# Side-chain swaps in a nanobody against Cse2/CasB

The target was the bacterial type I-E CRISPR-associated protein Cse2/CasB, a subunit of the Cascade surveillance complex. The site was a mostly helical surface with exposed aromatic side chains, bordered by charged ones.

Target sequence: MPDYLTKEQSAFLMYLTSLNTDANRGTLAVLRRGLAGNPIEDLNLYRFVAWHIPDSDRGTVRESAYYLVAALYALHPLSTDAENLGGHMKLAAQRRNDVEAAERRFTVLLNASMTDLAMPLRQAMTMLKQLVLPVNWTALFAGLLHWDNPDKVVQRAWANSFWAYDNRAENETTNQPVENK

Starting nanobody: QVQLVESGGGPVEAGGSLRLSCAASGRTSSSLVMAWFRQAPGKEREFLSVLFWETGFPSIADSVKGRFTMSRDPAKITVYLQMNGLKPEDTAVYYCAAPSSPRPSGRYSEGAYADWGQGTQVTVSS

This is the structural model for those sequences.
């Protein structure tokens, strides 16, 4: 259910990807500075984000996701259509050979409320940037838009990806079919 | 407060192309948004396109997507509406508009826009 974007939400990601040019380096710098705190509270981002928020999401709990994904994209504008953040962080943990610390950090992220999510996400994104690991921005944005679901559907999906067995023998039966998107 | 001046309208044959310009003057803002609307006789103003100035990112109405494109001149506050494959039903007065705030309610509705140009007539002959 909360794993896809509406047409207008997808248009927001098209806008963000259009900023990945030399001409927009100043705009990206303003956006990523919003990660010093909670991006929706940084009024310097307002003029770059507010216009692009659909009327259906404006003034709702989903509005925060727009500011947050914009700031995160500006920090690390590198895209893939594969995986979700859980999968990205699993690969990062393997490359850093730092699985226990990565598990603790990712567990903190998964337990964070929307209002507390900016700092754990900035830390995760900084690690992905340092390792030059791309991000599935569609999955991230869709996850943020549905973060407050009381059944924690997004958090559970990302957890399944982070703790997935990726070296299980092929002669065993299935892994979960949605583990990697 | 933004002053808007459209140009480039006129007669054109069906299937032809036309490029409209809108020059903005007054206080320059990094959050400036510029839109194109049109009004056919007896009809309400119809949203066509909008461009977010800071980044040059456009949004185009579904009714003209594929035929019309919107762009800007980065050297000055000017936007363009390139109209291709023109049809007689495109005959209208074309208006450039700017909103009253950085994010008004109903951003694609004419009521969200406070500053309007005088309009330029486009007439497409069959």
């Amino acid at each position: 259910m909360p794993d896809y974007l509406t047409k207008e939400q997808s248009a927001f990601l098209m806008y963000l990807t259009s900023l990945n040019t030399d001409a927009n380096r100043g705009t990206l710098a303003v956006l990523r500075r919003g990660l010093a705190g909670n991006p929706i509270e940084d009024l310097n981002l307002y003029r770059f984000v507010a216009w692009h928020i659909p009327d259906s999401d404006r003034g709702t709990v989903r509005e925060s996701a727009y500011y947050l994904v914009a700031a995160l994209y500006a920090l690390h504008p590198l895209s893939t259509d594969a995986e979700n953040l859980g999968g990205h962080m699993k690969l990062a943990a393997q490359r850093r050979n730092d699985v226990e610390a990565a598990e603790r950090r990712f567990t903190v992220l998964l337990n964070a409320s929307m209002t507390d999510l900016a700092m754990p996400l900035r830390q995760a994104m900084t690690m992905l940037k340092q390792l030059v690991l791309p991000v599935n921005w569609t999955a991230l944005f869709a996850g943020l838009l549905h973060w407050d679901n009381p059944d924690k559907v997004v958090q559970r999906a990302w957890a399944n990806s982070f703790w997935a067995y990726d070296n299980r023998a092929e002669n065993e039966t299935t892994n979960q079919p949605v583990e990697n998107k | 407060q933004v002053q808007l001046v459209e140009s480039g309208g006129g007669p054109v044959e069906a299937g032809g192309s036309l490029r409209l310009s809108c020059a903005a003057s007054g206080r320059t803002s990094s959050s400036l948004v510029m839109a194109w609307f049109r009004q056919a006789p007896g009809k309400e103003r119809e949203f066509l396109s909008v461009l977010f100035w800071e980044t040059g990112f456009p949004s185009i109405a579904d009714s003209v997507k594929g035929r019309f494109t919107m762009s800007r001149d980065p050297a000055k506050i000017t936007v363009y509406l390139q109209m291709n494959g023109l049809k007689p039903e495109d005959t209208a007065v074309y208006y450039c508009a700017a909103p009253s705030s950085p994010r008004p309610s109903g951003r694609y509705s004419e009521g969200a826009y406070a500053d309007w140009g005088q309009g330029t007539q486009v007439t497409v002959s069959s």

Residues were numbered sequentially along each chain, not by an antibody scheme. At the start, the nanobody's CDR2 lay against target Tyr15, Leu19, Phe48 and His52, while CDR3 gathered around target Trp51 and reached Asp55 and Arg58. Each step added swaps to the working design, the best nanobody so far, and was compared with it. All structures and effects on binding were computed, and none was measured in an experiment.

## Step 1: V50L/R103K/R107P

V50L/R103K/R107P was predicted to be very harmful and was dropped. The model could not place the variant reliably. Binder Val50 had rested on target Trp51, both arginines had hydrogen-bonded to the backbone around it, and Arg103 had paired with target Asp55. Lysine has less hydrogen-bonding reach than arginine and proline donates nothing, a plausible cost, though no swap was isolated.

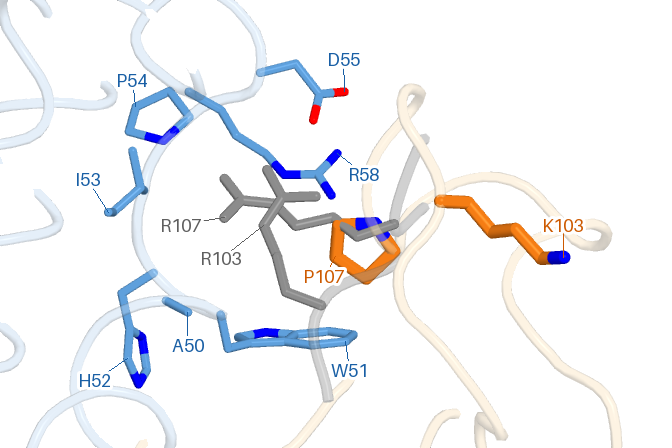
R103K/R107P laid onto the earlier pose near target Trp51, Asp55 and Arg58, with old side chains gray, new ones orange and target residues blue. Dashes in these pictures mark polar contacts in a single prediction; a bond that most other predictions lack is treated as absent in the text.

## Step 2: P102L/S105D

With P102L/S105D the nanobody was less likely to bind, by the model, so neither swap stayed. Leu102 kept the proline's contact with target Tyr46, added Arg47 and made a backbone hydrogen bond with Trp51. Asp105 only grazed target Asp55, a like charge. Between them, binder Arg103 lost its bonds to the backbone of target Ala50 and Ile53, which may have outweighed the gains, including its new salt bridge with target Glu63.

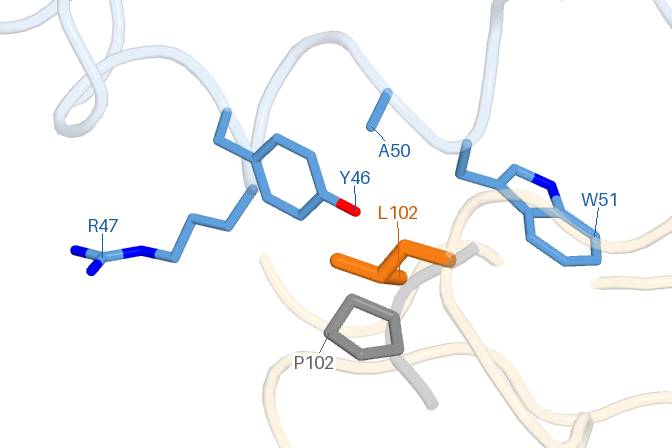
P102L with target Tyr46, Arg47, Ala50 and Trp51.

## Step 3: S30T/P58T/Y113F

S30T/P58T/Y113F was predicted to be helpful and became the working design. Binder positions 30 and 58 had no lasting target contact before or after. Tyr113 had only brushed target Trp51, whereas Phe113 settled against it, perhaps because a ring without a hydroxyl fitted better. In CDR2, Phe52 also reached Trp51 and Thr55 gained a backbone hydrogen bond to target Asn24. The credit belonged to the three swaps together.

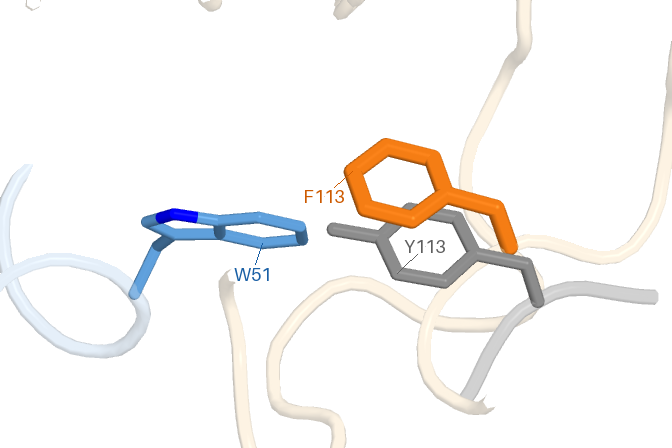
Y113F beside target Trp51.

## Step 4: F52N/P102V

The model made F52N/P102V much less likely to bind, and it was discarded. No dependable pose emerged. Binder Phe52 had lain against target Trp51 and His52, and Pro102 against Tyr46. A small, polar asparagine probably replaced that aromatic surface poorly, although the valine may have contributed.

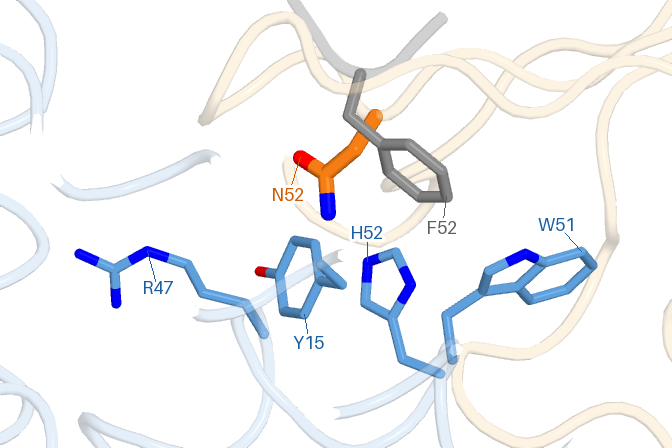
F52N with target Tyr15, Arg47, Trp51 and His52.

## Step 5: F57M/P104Y

F57M/P104Y was predicted to be strongly harmful and was set aside, its placement uncertain. Binder Phe57 had contacted target Tyr15 and His52, while Pro104 had touched Trp51 and bonded through its backbone to Arg58. Methionine gave up a flat ring and tyrosine traded a compact loop constraint for bulk, so either could have been responsible.

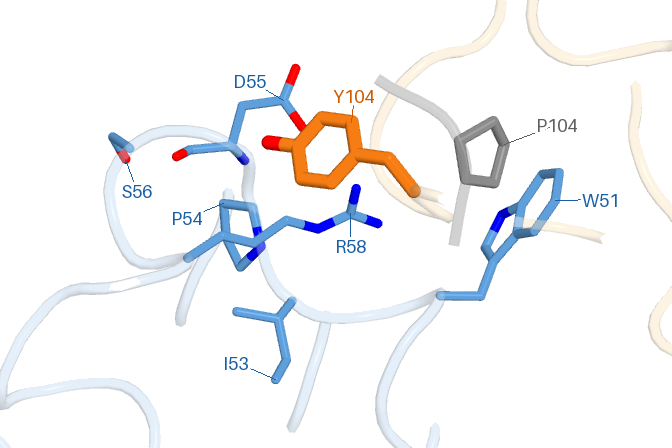
P104Y laid onto the earlier pose near target Trp51, Ile53 and Arg58.

## Step 6: S109T

S109T was predicted to be harmless but no better, so the working design kept its serine. Neither side chain held a steady contact with the target. Elsewhere, binder Arg103 gained a backbone hydrogen bond to target Arg58 and binder Arg107 slipped off target His52, small shifts that may have cancelled.

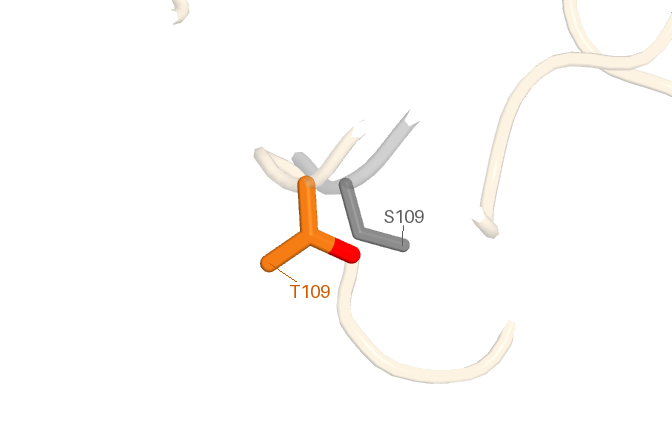
S109T, with no target residue close enough to be drawn.

## Step 7: F52S/F57Y

F52S/F57Y left the nanobody far less likely to bind, by the model, and was not kept. Ser52 lost target Trp51 and scarcely reached His52. Tyr57 preserved the contacts with target Tyr15 and His52 and added Ser18, which pointed to the missing ring at binder position 52 as the likelier cause. New contacts from binder Leu32, Val33 and Val50 did not compensate.

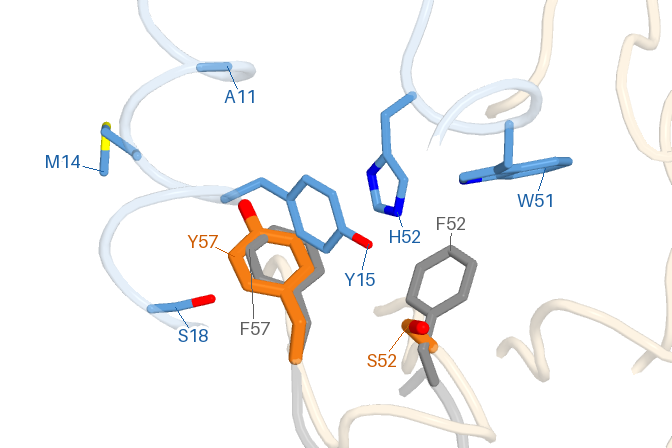
F52S/F57Y with target Tyr15, Ser18, Trp51 and His52.

## Step 8: E54S/T55S

A very harmful effect was predicted for E54S/T55S, which was dropped. The model found no convincing arrangement. Binder Glu54 had formed a salt bridge with target Arg47 and leaned on Phe48, while Thr55 had touched target Leu19 and Phe48. The serines removed both a charge and nonpolar surface, and either loss could have mattered.

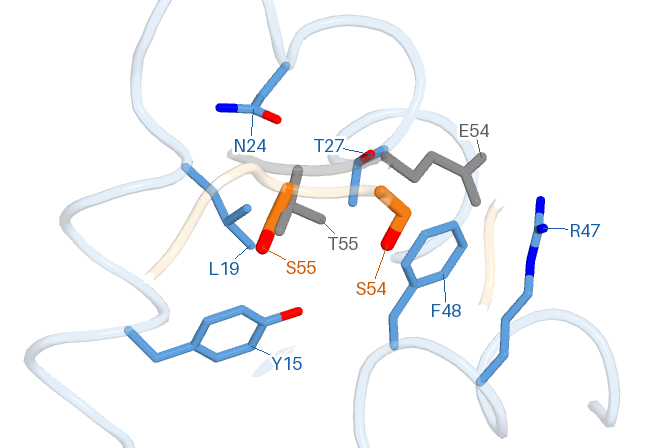
E54S/T55S with target Leu19, Asn24, Arg47 and Phe48.

## Step 9: P99L/P102I/R107I

P99L/P102I/R107I was predicted to be harmful, and the working design stood. Leu99 still touched target Trp51, but Ile102 left Tyr46 and only skimmed Trp51. Ile107 stayed against Trp51 without the arginine's hydrogen bonds to the backbone of target Trp51, His52 and Ile53. Binder Phe113 also lost Trp51. Added hydrophobic bulk seemed a poor trade for those polar bonds.

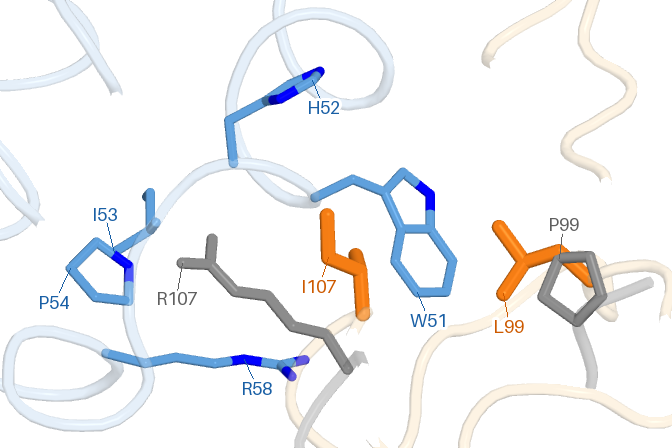
P99L/R107I with target Trp51, His52, Ile53 and Arg58.

## Step 10: P99A

P99A made binding more likely, by the model, and was carried forward. Alanine kept the proline's contact with target Trp51, while binder Val33 regained that ring and Phe57 reached target Ser18. Binder Arg107 lost its packing against target His52. A smaller residue with a freer backbone may have let the loops settle around the tryptophan.

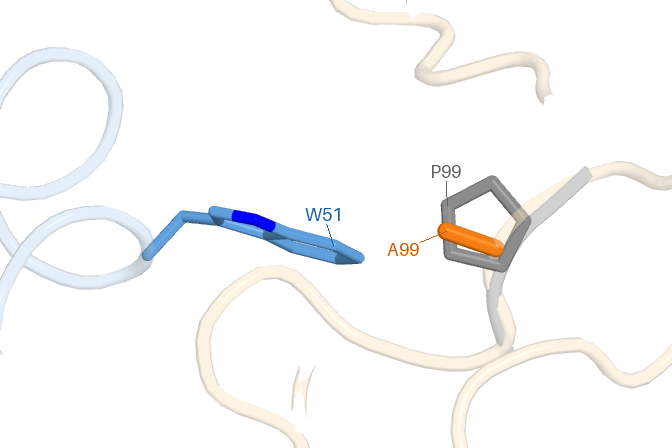
P99A beside target Trp51.

## Step 11: P102F

P102F was predicted to be harmless, with no clear benefit, and was not adopted. The proline had touched target Tyr46 and shared a backbone hydrogen bond with Trp51. The phenylalanine lacked that bond but spread across target Tyr46, Ala50, Trp51 and Arg58. Binder Arg103 meanwhile lost target Tyr46 and its salt bridge with Glu63, so the larger ring seemed to exchange contacts with little net gain.

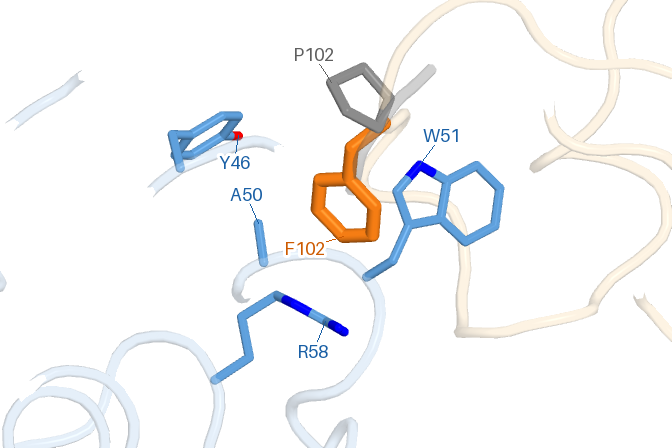
P102F with target Tyr46, Ala50, Trp51 and Arg58.

## Step 12: S101A/P102F

S101A/P102F was about as likely to bind as the working design, by the model, and was left behind. Phe102 covered the same target residues as before, and binder Arg103 drew away from target Tyr46 and Ala50. Position 101 only grazed target Trp51 as either serine or alanine, suggesting that its hydroxyl mattered little here.

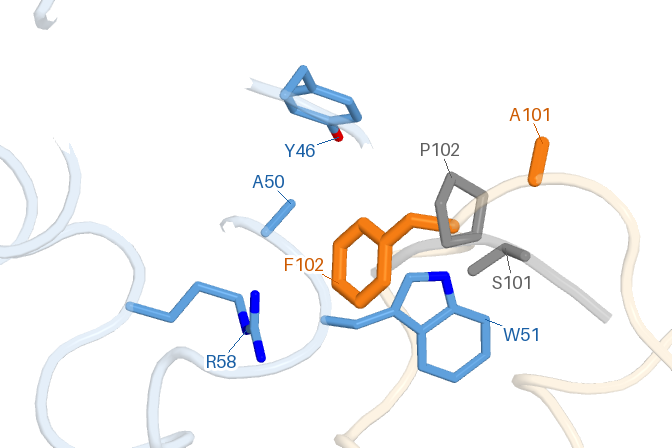
S101A/P102F with target Tyr46, Ala50, Trp51 and Arg58.

## Step 13: E54R

E54R alone was predicted to be severely harmful and was rejected. The complex had no trustworthy pose. The swap put a positive charge where the binder's glutamate had paired with target Arg47, probably turning attraction into repulsion. A lost salt bridge would also fit the earlier result with serine here.

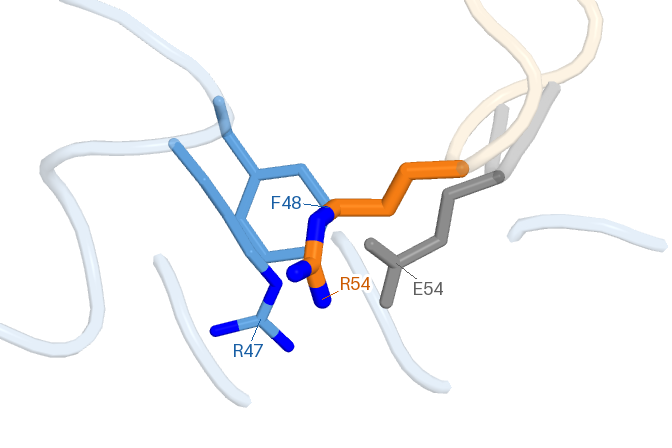
E54R laid onto the earlier pose near target Arg47 and Phe48.

## Step 14: F57E

By the model, F57E was far less likely to bind, so phenylalanine stayed. The variant could not be positioned with confidence. Binder Phe57 had nestled among target Tyr15, Ser18 and His52. Glutamate offered no ring to that patch and brought a charge that was probably costly to bury.

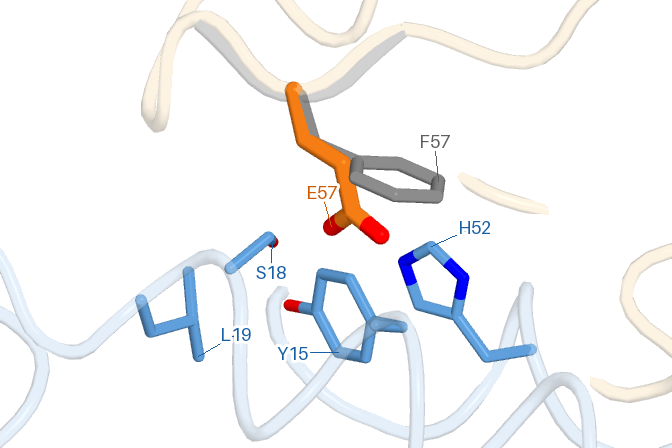
F57E laid onto the earlier pose near target Tyr15, Ser18 and His52.

## Step 15: F52L

F52L was predicted to be very harmful and was discarded, with no reliable pose found. Leucine kept the position hydrophobic but removed the flat ring that had met target Trp51 and His52. Together with the asparagine and serine variants, this single swap suggested that the position needed phenylalanine's size and aromatic shape.

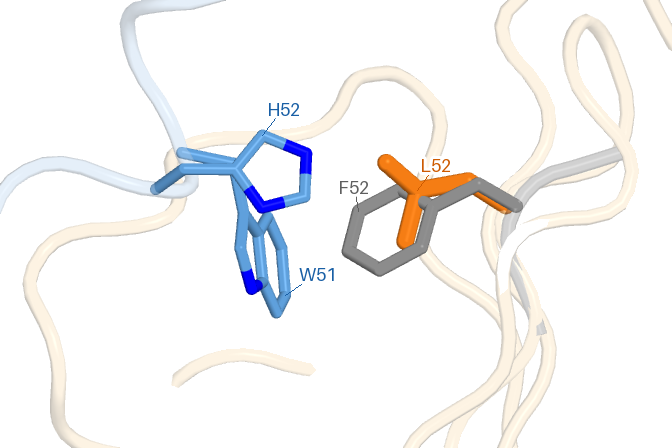
F52L laid onto the earlier pose near target Trp51 and His52.

## Step 16: F57I/R103W

F57I/R103W made binding much less likely, by the model, and was not retained. Its placement was unresolved. Isoleucine removed the ring facing target Tyr15 and His52. Tryptophan replaced an arginine that had touched target Tyr46, Ala50 and Arg58 and formed a salt bridge with Glu63. The costs of the lost ring and lost charge could not be separated.

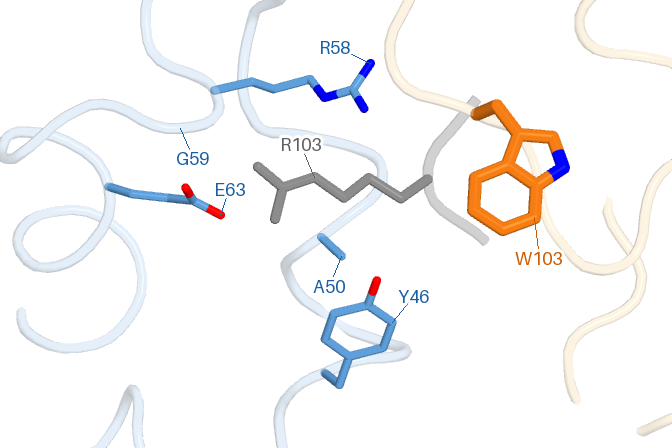
R103W laid onto the earlier pose near target Tyr46, Ala50, Arg58 and Glu63.

## Step 17: E54M/F57L/S105G

The prediction for E54M/F57L/S105G was strongly harmful, and the swaps were dropped. No credible complex emerged. Methionine could not pair with target Arg47, and leucine offered no ring to Tyr15 and His52. Binder Ser105 had only brushed target Asp55 and Arg58, so the CDR2 swaps were the likelier causes, though glycine might have loosened CDR3.

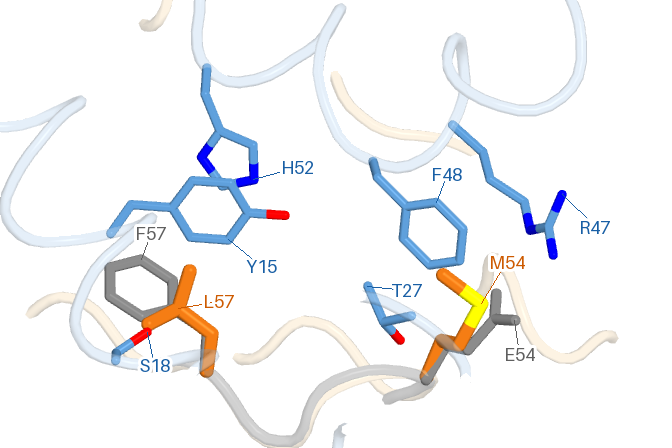
E54M/F57L laid onto the earlier pose near target Tyr15, Arg47, Phe48 and His52.

## Step 18: P102F/S109T

P102F/S109T was predicted to be helpful and became the working design. Phe102 kept a backbone hydrogen bond to target Trp51 but gave up the proline's contact with Tyr46, and Thr109 still had no steady target contact. Binder Ser100 and Arg103 gained backbone hydrogen bonds to target Trp51 and Tyr46, respectively, and Ser101 met Arg47. Each swap had been neutral alone, S109T on an earlier design. Together they may have reshaped CDR3, but the contacts did not explain threonine's part.

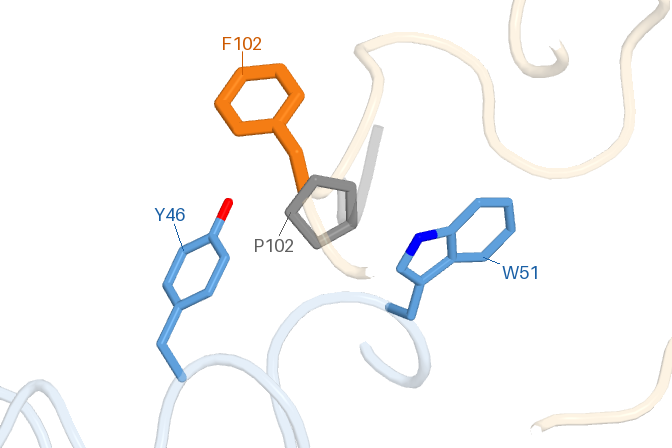
P102F with target Tyr46 and Trp51.

## The resulting design

The best design overall came from step 18 and carried S30T/P58T/P99A/P102F/S109T/Y113F. By the model, it was far more likely to bind than the starting nanobody, and its interface was predicted with confidence.

Final nanobody: QVQLVESGGGPVEAGGSLRLSCAASGRTSTSLVMAWFRQAPGKEREFLSVLFWETGFTSIADSVKGRFTMSRDPAKITVYLQMNGLKPEDTAVYYCAAASSFRPSGRYTEGAFADWGQGTQVTVSS

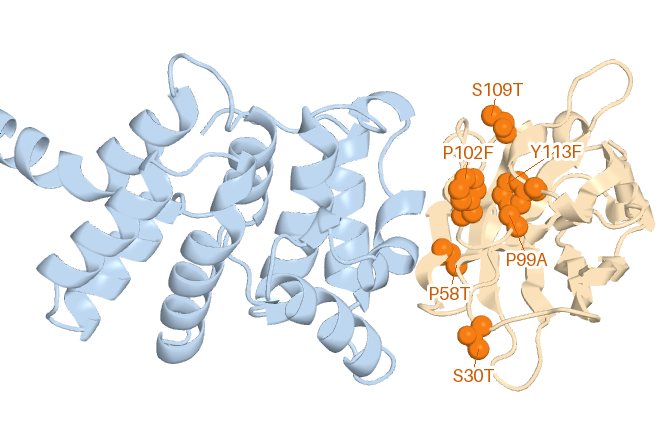
The whole final complex, with the target pale blue, the binder pale orange and side chains that differ from the start as orange spheres.

## What the predictions favored against this target

The predictions favored a binder that enclosed target Trp51, here with Val33, Phe52, Ala99, Pro104, Arg107, Tyr108 and Phe113. Alanine was preferred to proline at binder position 99. Phenylalanine at 102 was tolerated alone and helped only alongside Thr109.

In CDR2, they favored aromatic rings at 52, facing target Trp51 and His52, and at 57, facing Tyr15 and His52. They also favored an acid at 54 opposite target Arg47, with Thr55 beside it against Leu19 and Phe48. In CDR3, Arg103 and Arg107 supplied hydrogen bonds to the target backbone around Trp51, and Arg103 paired with target Asp55. Framework Asp62 added a salt bridge with target Lys7.

The changes to avoid, by the model, were losing the ring at 52 or 57 and removing or reversing the charge at 54. Every variant that replaced Arg103 or Arg107, or put an aliphatic side chain in place of Pro102, also fared worse, although those swaps always came with others.